# Fitting a nanobody to the helical face of ribonuclease VapC

A phenylalanine projects from one helix of ribonuclease VapC from Bacteroidota, and the starting nanobody gathers side chains from CDR1 and CDR2 around its ring. All structures and binding effects described here are computed, not measured.

Target sequence: MICLDTSVFIDYFRKKNKERTLLFQLADQRKTFLTTSITKFEVLRGATKAQQFFWETIFGRIEVLPFDDESANIAADIFQKLKSQNKLIGIPDLLIASVAIQHQLPLATLNTREFEKVNDLKLYSN

Starting nanobody: QVQLVESGGGLVQAGGSLRLSCAASGSTSNILIMGWYRQAPGKQRELVAAIGITRGTLYADSVKGRFTLSRDNAKNTVYLQMNSLKPEDTAVYYCNVISFLEYWGQGTQVTVSS

Backbone model:
Amino acid sequence: MICLDTSVFIDYFRKKNKERTLLFQLADQRKTFLTTSITKFEVLRGATKAQQFFWETIFGRIEVLPFDDESANIAADIFQKLKSQNKLIGIPDLLIASVAIQHQLPLATLNTREFEKVNDLKLYSN
Amino acid sequence: QVQLVESGGGLVQAGGSLRLSCAASGSTSNILIMGWYRQAPGKQRELVAAIGITRGTLYADSVKGRFTLSRDNAKNTVYLQMNSLKPEDTAVYYCNVISFLEYWGQGTQVTVSS
């Protein structure tokens, strides 16, 4: 089980050669993957009507993990640790990391520089 | 791989009807979306209608109420019933299938004359 962040979906959507995307490579290798409600929000908030139809069809096919009360506790802990280290990351990435940690899932991302600052987060290496 | 076979285009008078079909074959178990796009000369390709495996049907505003998209899941085939056709509907119509790859048909010409 691999958790996908927003960058993986955006990369897939924007590249003309879908075979070069991380999403395609994971699917071609028959990996099982899911995402977070934060990623779903980030993808949908900027989508046109046709793009929204596409994404919601995809999200009906794969599991979308919620940001819940336990995620919030984990996110707060991550925030305090990164703040004390002067290594704060963007809030959406922080929330995504908290859900992945909560479920003990490796995160696949194209934004490794930001996420590698989160010590408790395992990054998926392809 | 997915192969697409389109049929049903042609010449029709304004107010008339046409029915397009698109059959998908090959590796069809992961198809998520099937639908139709169109492209008029000098314009960008635009969505006409799409049907998703986990959602219903989406129509472009310009065709809503006149066009009906339906799907035969057993045959992996979609049909576009086009009624009350207008000259503005003249375009090449392309079948579009999305799995983890995006597939396009060869296109079929629809010409609506006055």
């Amino acid at each position: 089980m691999i958790c996908l962040d927003t960058s993986v979906f955006i990369d897939y959507f924007r590249k003309k050669n879908k075979e070069r995307t991380l999403l395609f490579q994971l699917a071609d290798q028959r990996k099982t993957f899911l995402t977070t409600s934060i990623t779903k929000f980030e993808v949908l908030r900027g989508a046109t009507k046709a793009q929204q139809f596409f994404w919601e069809t995809i999200f009906g096919r794969i599991e979308v993990l919620p940001f819940d009360d336990e995620s919030a506790n984990i996110a707060a802990d991550i925030f305090q640790k990164l703040k004390s280290q002067n290594k704060l990351i963007g809030i959406p990435d922080l929330l995504i990391a908290s859900v992945a940690i909560q479920h003990q899932l490796p995160l696949a991302t194209l934004n490794t520089r930001e996420f590698e600052k989160v010590n408790d987060l395992k990054l998926y290496s392809n | 791989q997915v192969q697409l076979v389109e049929s049903g285009g042609g010449l029709v008078q304004a107010g008339g009807s046409l029915r397009l079909s698109c059959a998908a074959s090959g590796s069809t178990s992961n198809i998520l979306i099937m639908g139709w796009y169109r492209q008029a000369p000098g314009k960008q390709r635009e969505l006409v209608a799409a049907i998703g495996i986990t959602r219903g049907t989406l129509y472009a505003d310009s065709v809503k109420g006149r066009f009906t998209l339906s799907r035969d899941n057993a045959k992996n085939t979609v049909y576009l019933q086009m009624n009350s056709l207008k000259p503005e509907d003249t375009a090449v119509y392309y079948c579009n299938v999305i799995s983890f790859l995006e597939y396009w048909g060869q296109g079929t010409q629809v010409t609506v004359s006055s």

Numbering runs sequentially along each chain, not by an antibody scheme. That phenylalanine is the target's Phe53, flanked by Phe54 and Thr57, while the nanobody's CDR3 reaches a neighboring patch around target Tyr12 and Phe24. Every replacement is in the nanobody, and each mutant is compared with the parent, meaning the best design so far.

## CDR2 and the surface around Phe53

Mutant G52P/G56A/I98V behaves as a compromised binder in the model. In the parent, Gly52 skims target Phe53 and Thr57, Gly56 skims Phe53, and Ile98 in CDR3 rests on Phe54. The mutant cannot be placed reliably, so its contacts are unknown. Stiffening CDR2 or shortening residue 98 could each contribute.

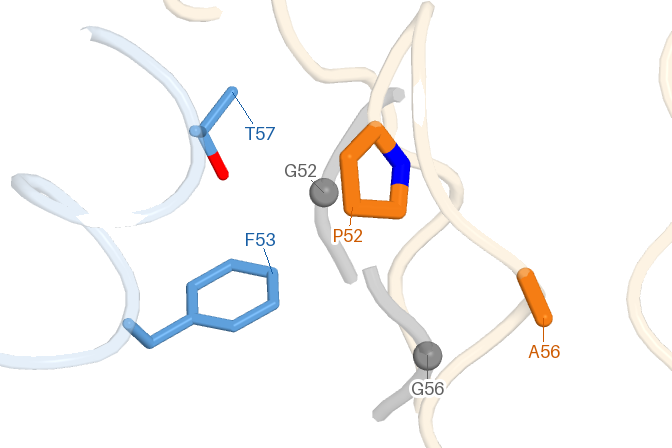
G52P and G56A near target Phe53 and Thr57, with old side chains gray, new ones orange and target residues blue. Throughout, dashed lines are the polar contacts of just the one model drawn; the discussion ignores those that don't recur across predictions.

With Y59K, predicted binding holds roughly steady. Neither tyrosine nor lysine keeps a lasting contact with the target from this CDR2 position, which probably explains why the added charge matters little. The parent stays.

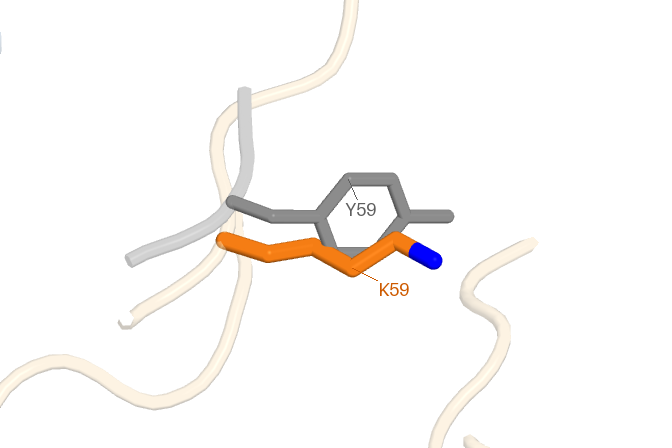
Y59K, with no target residue near enough to draw.

With G52R, affinity for the target will probably decrease. Glycine lies just within reach of target Phe53 and Thr57, and with arginine the model finds no dependable arrangement. A long, charged side chain may have no room so close to the helix.

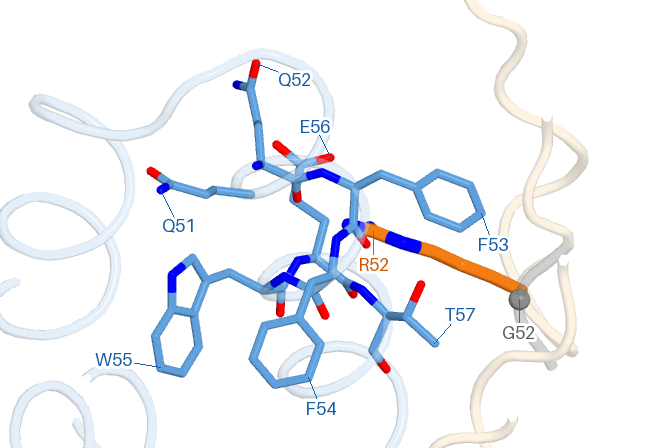
G52R laid onto the parent's pose, beside the target stretch from Gln51 to Thr57.

With T54Q/G56S/F100L, the modelled association seems to improve. Thr54 hydrogen bonds to the backbone of target Thr57 and leans on Gly60, whereas Gln54 only brushes Gly60. Ser56, like the glycine before it, grazes Phe53. In CDR3, Leu100 keeps the backbone hydrogen bond to target Tyr12 and the contacts with Phe24 and Ala27, but gives up Phe33. The nanobody's Arg55 also loses target Phe53 and Glu56.

These losses do not explain the gain, and no single replacement can take the credit. All three pass into the new parent.

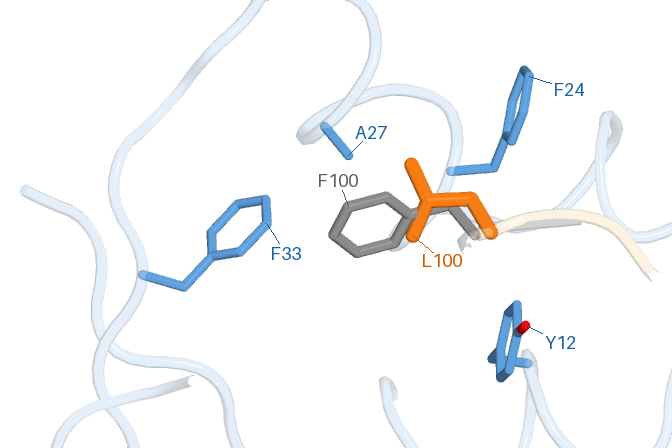
F100L among target Tyr12, Phe24, Ala27 and Phe33.

If the nanobody takes on A50I/I51L, its predicted engagement is impaired. Residue 50 still lies against target Phe53 and residue 51 still grazes it. Nearby, the nanobody's Leu58 loses its contact with target Lys49, and its Lys64 is no longer close to that like charge. This suggests a small shift at the edge of the interface, though its cause is unclear. The pair is dropped.

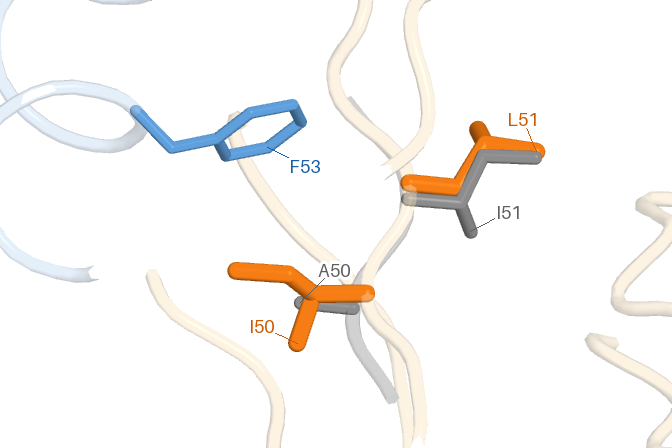
A50I and I51L beside target Phe53.

The computed outcome of I51L/S56D/I98T is a large loss. The parent's Ile51 and Ser56 sit at the fringe of target Phe53, and Ile98 covers Phe54, but the mutant has no trustworthy pose. A charge beside one aromatic ring and a hydroxyl against the other could both be costly, and a part for I51L cannot be excluded.

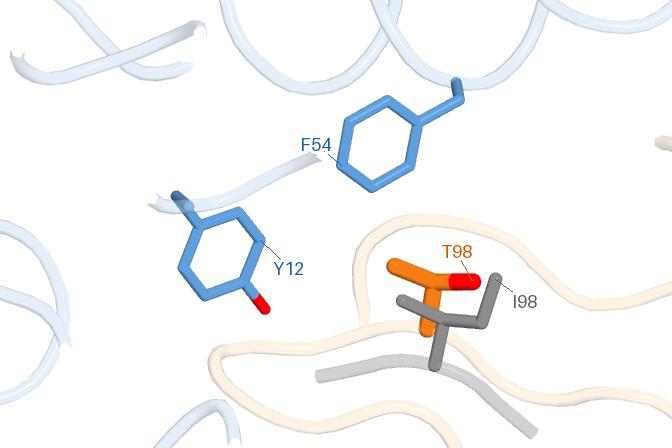
I98T near target Tyr12 and Phe54.

## CDR1 and CDR2 along the helix

Mutant I33L is predicted to behave as a severely compromised binder. Ile33 in CDR1 nestles against target Phe53, Phe54 and Thr57 at once, and with leucine the model cannot settle on a complex. The two side chains have the same size and similar hydrophobicity, so shape is the likely issue: isoleucine branches next to the backbone, leucine one carbon farther out.

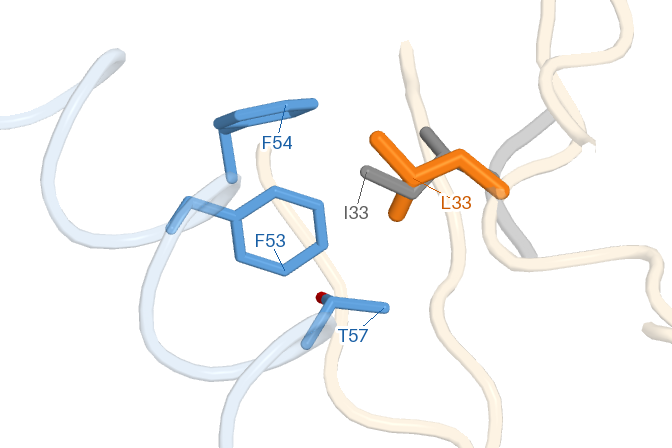
I33L against target Phe53, Phe54 and Thr57.

With I33F/I51F/T57F, binding drops sharply, per the model. The nanobody's Ile51 and its own Thr57 only skim target Phe53 in the parent, while Ile33 is closely fitted. No reliable pose remains with the three rings added. Crowding is plausible, particularly at position 33, but the effects cannot be separated.

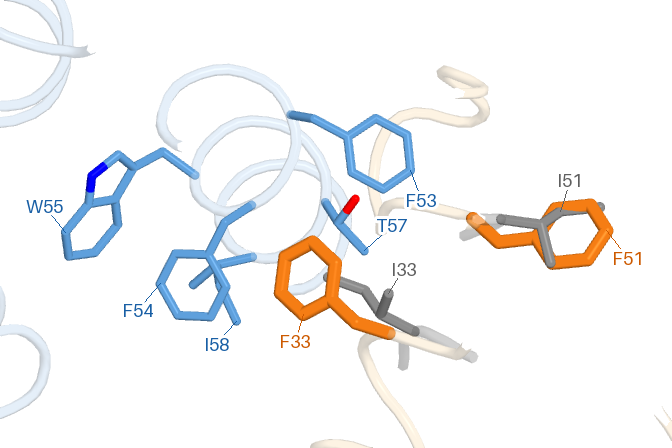
I33F and I51F laid onto the parent's pose, near target Phe53, Phe54, Trp55, Thr57 and Ile58.

In the event of L58W, affinity is expected to decrease. Leu58 in CDR2 lies across target Lys49, Ala50 and Phe53, and tryptophan leaves the placement uncertain. Its broad, rigid ring may be too much for a spot that leucine already fills, so leucine stays.

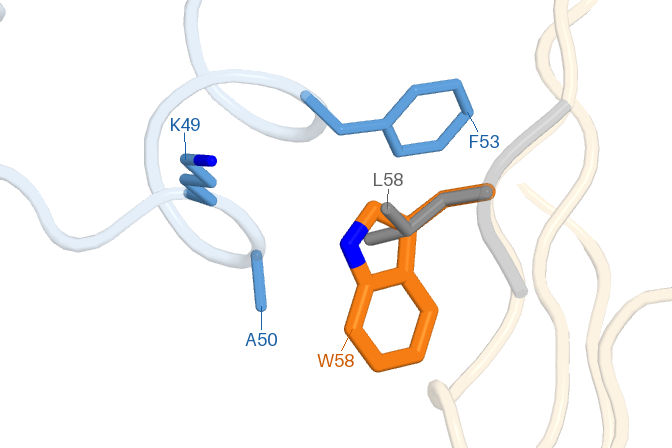
L58W beside target Lys49, Ala50 and Phe53.

With T28I, the predicted association improves. Neither threonine nor isoleucine touches the target consistently from this part of CDR1, so the contacts offer no explanation. An indirect effect on the loop's shape is possible. Ile28 joins the parent.

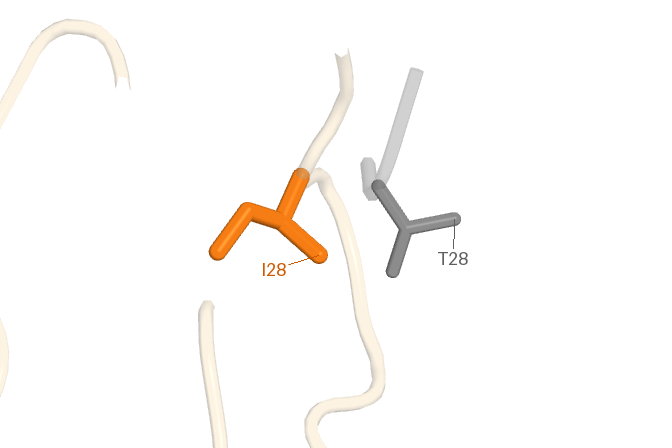
T28I, with no target residue within drawing range.

## CDR3 and the Tyr12 patch

If the nanobody takes on S99T, its modelled engagement will likely be preserved. Ser99 grazes target Tyr12, whereas Thr99 has no stable contact, and the neighboring Leu100 gains side-chain packing with Tyr12. The small rearrangement brings no clear benefit, and the parent keeps serine.

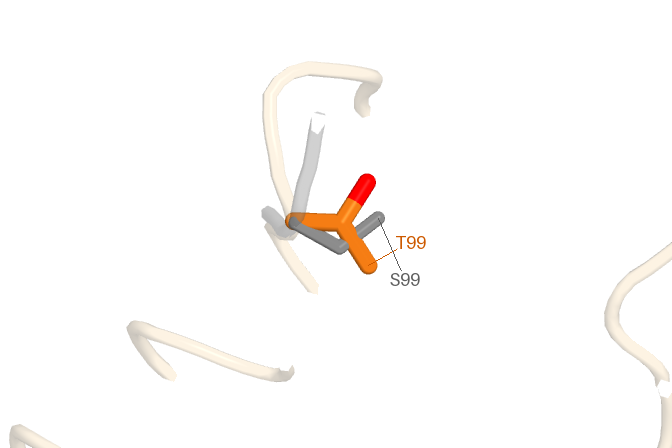
S99T, with no target residue close enough to show.

The predicted outcome of L100K is a heavy loss. Leu100 sits against target Phe24 and Ala27 while its backbone hydrogen bonds to Tyr12. With lysine, no convincing complex emerges. The backbone could in principle make the same bond, so the likelier problem is a charged group in a hydrophobic patch.

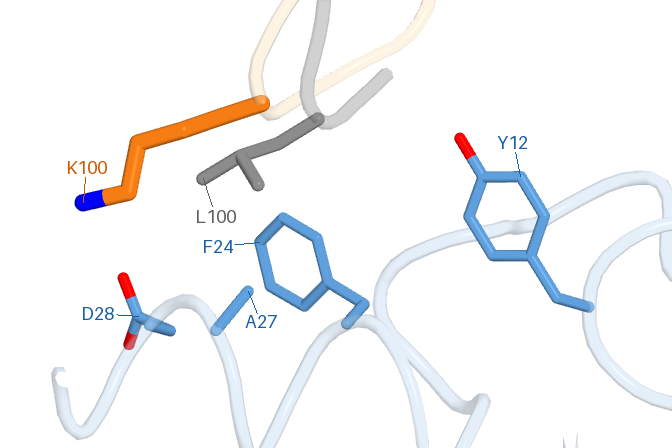
L100K near target Tyr12, Phe24, Ala27 and Asp28.

## CDR1 against Phe53, Phe54 and Thr57

Mutant I33N/T57M behaves as a much weaker binder in the prediction. Asparagine puts a polar amide where Ile33 meets two target rings, and methionine lengthens a nanobody residue that only grazed Phe53. The pose becomes unreliable. Position 33 is the natural suspect, given I33L, although this pair does not isolate it.

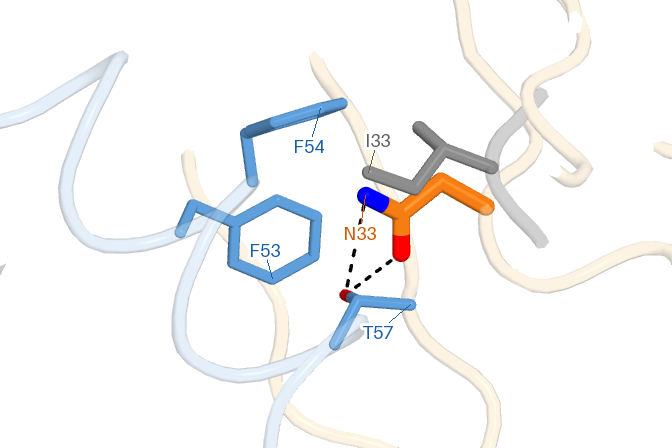
I33N facing target Phe53, Phe54 and Thr57.

With I33V, computed binding falls steeply. Valine keeps isoleucine's branching and lacks just one carbon, yet the fit against target Phe53, Phe54 and Thr57 gives way to an uncertain placement. Taken with the leucine result, this suggests that both length and branching matter. Ile33 stays.

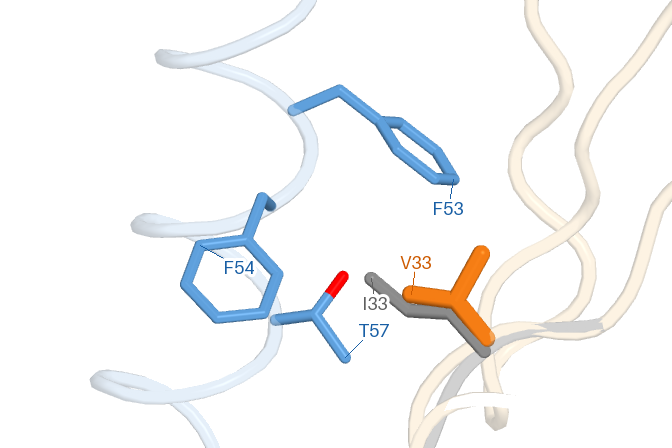
I33V beside target Phe53, Phe54 and Thr57.

## The rim at Lys18 and Glu19

In the event of L101Y, predicted affinity decreases. Leu101 in CDR3 contacts target Lys18 and Phe24. Tyrosine keeps Phe24, loses Lys18, and both touches and hydrogen bonds to Glu19. A hydrogen bond at an exposed rim competes with water, so it may not repay the loss of leucine's fit. The replacement is not kept.

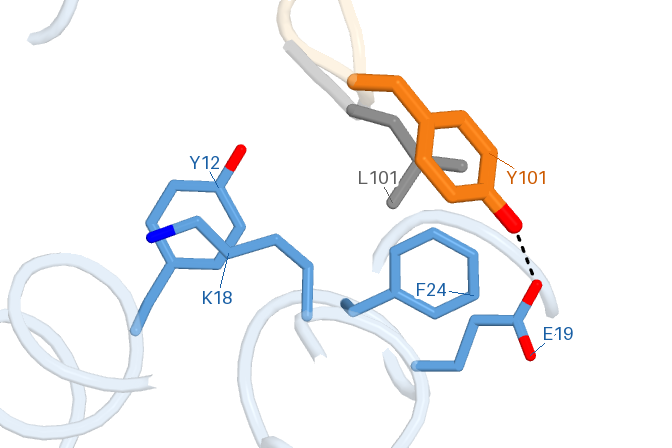
L101Y among target Tyr12, Lys18, Glu19 and Phe24.

## The loops on either side of Phe54

With G52S, the modelled association seems to improve. Where glycine only skimmed target Phe53 and Thr57, serine sits firmly against both, and the nanobody's Gln54 gains a contact with target Thr57 too. Set beside the arginine result, this suggests a small gap that a short side chain can fill and a long one overfills. Ser52 is carried forward.

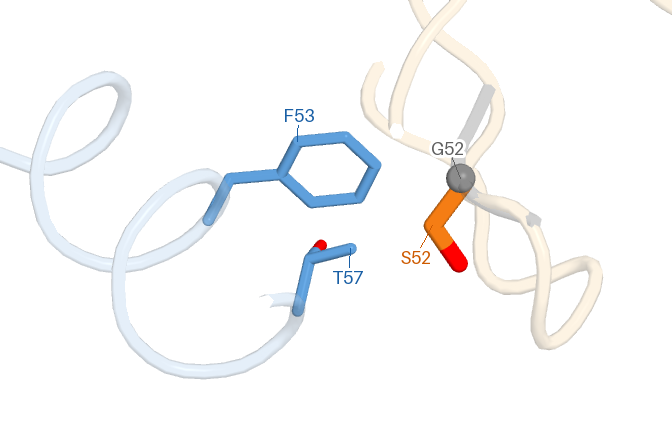
G52S beside target Phe53 and Thr57.

If the nanobody takes on A50W/S99T, its engagement is predicted to be enhanced. Its Ala50 touched only target Phe53, while Trp50 spans Phe53 and the target's own Ala50. Thr99 grazes Phe54 as well as Tyr12. Elsewhere, Ser56 settles onto target Phe53 and Leu100 gains Leu23.

S99T alone made little difference in an earlier parent, which points toward tryptophan's broader surface, but A50W is never tested by itself. Both replacements enter the parent.

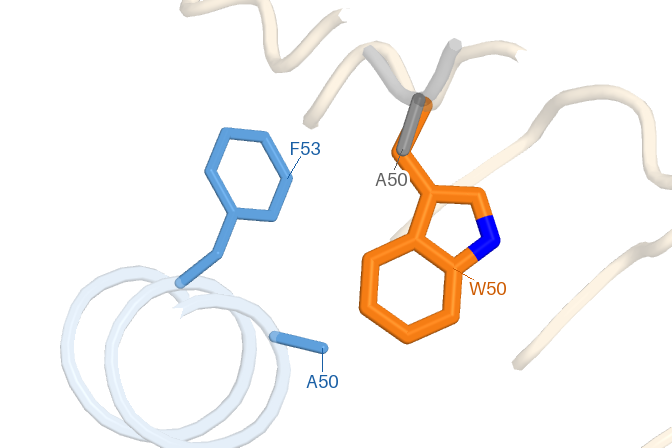
A50W against target Ala50 and Phe53.

The computed outcome of S56N is essentially no change. Serine and asparagine both rest against target Phe53, so this CDR2 position appears to accept either small, neutral polar side chain. Ser56 stays.

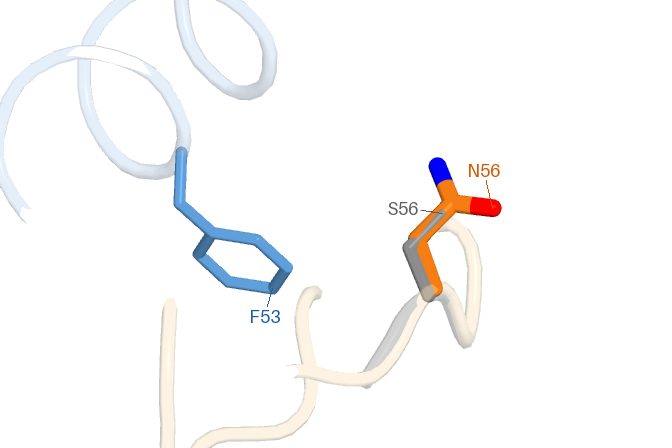
S56N beside target Phe53.

Mutant L100T is predicted to behave as a poorer binder. Leu100 now touches target Tyr12, Leu23 and Phe24. Threonine retains the backbone hydrogen bond to Tyr12, but its side chain reaches only Phe24. It is probably too short and polar to cover the patch, and leucine remains.

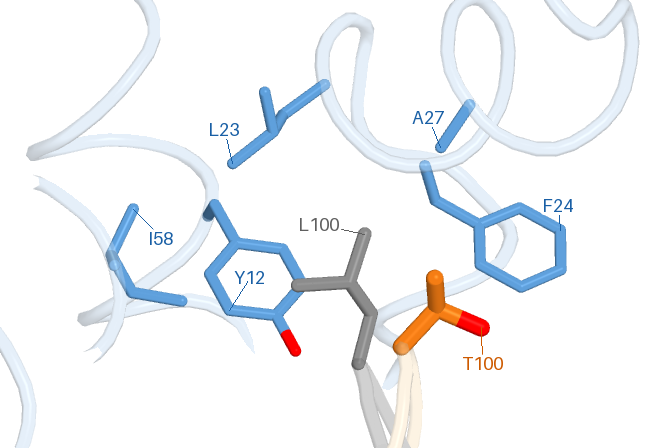
L100T among target Tyr12, Leu23, Phe24, Ala27 and Ile58.

## The assembled interface

The best design carries T28I/A50W/G52S/T54Q/G56S/S99T/F100L. It is predicted to bind far better than the starting nanobody, and its interface is modelled with confidence.

Final nanobody: QVQLVESGGGLVQAGGSLRLSCAASGSISNILIMGWYRQAPGKQRELVAWISIQRSTLYADSVKGRFTLSRDNAKNTVYLQMNSLKPEDTAVYYCNVITLLEYWGQGTQVTVSS

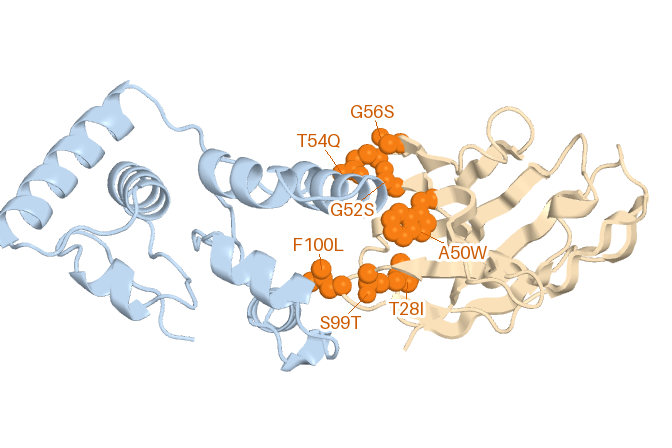
The final complex, with the target pale blue, the nanobody pale orange and side chains that differ from the start as orange spheres.

## What this target asks of a binder

The predictions favor closely fitted, mostly hydrophobic cover for target Phe53, Phe54 and Thr57. Nanobody position 33 touches all three and prefers isoleucine, even over leucine or valine. Around it, the favored design has a broad tryptophan at 50, a small serine at 52, leucine at 58 and isoleucine at 98 against Phe54, though the choices at 50 and 98 are tested only in combinations. Position 56 accepts serine or asparagine.

At the patch formed by target Tyr12, Leu23 and Phe24, the predictions favor leucines at nanobody positions 100 and 101, with the backbone of 100 hydrogen bonded to Tyr12. Polar contacts complete the final model: the nanobody's Gln54 bonds to the backbone of target Thr57, and its Asn30 to target Arg61. Away from the contacts, Ile28 is favored for reasons that remain unclear.

The predictions argue against reshaping Ile33, adding bulk at 52 or 58, placing a charged or short polar side chain at 100, and trading Leu101 for a tyrosine that hydrogen bonds at the rim.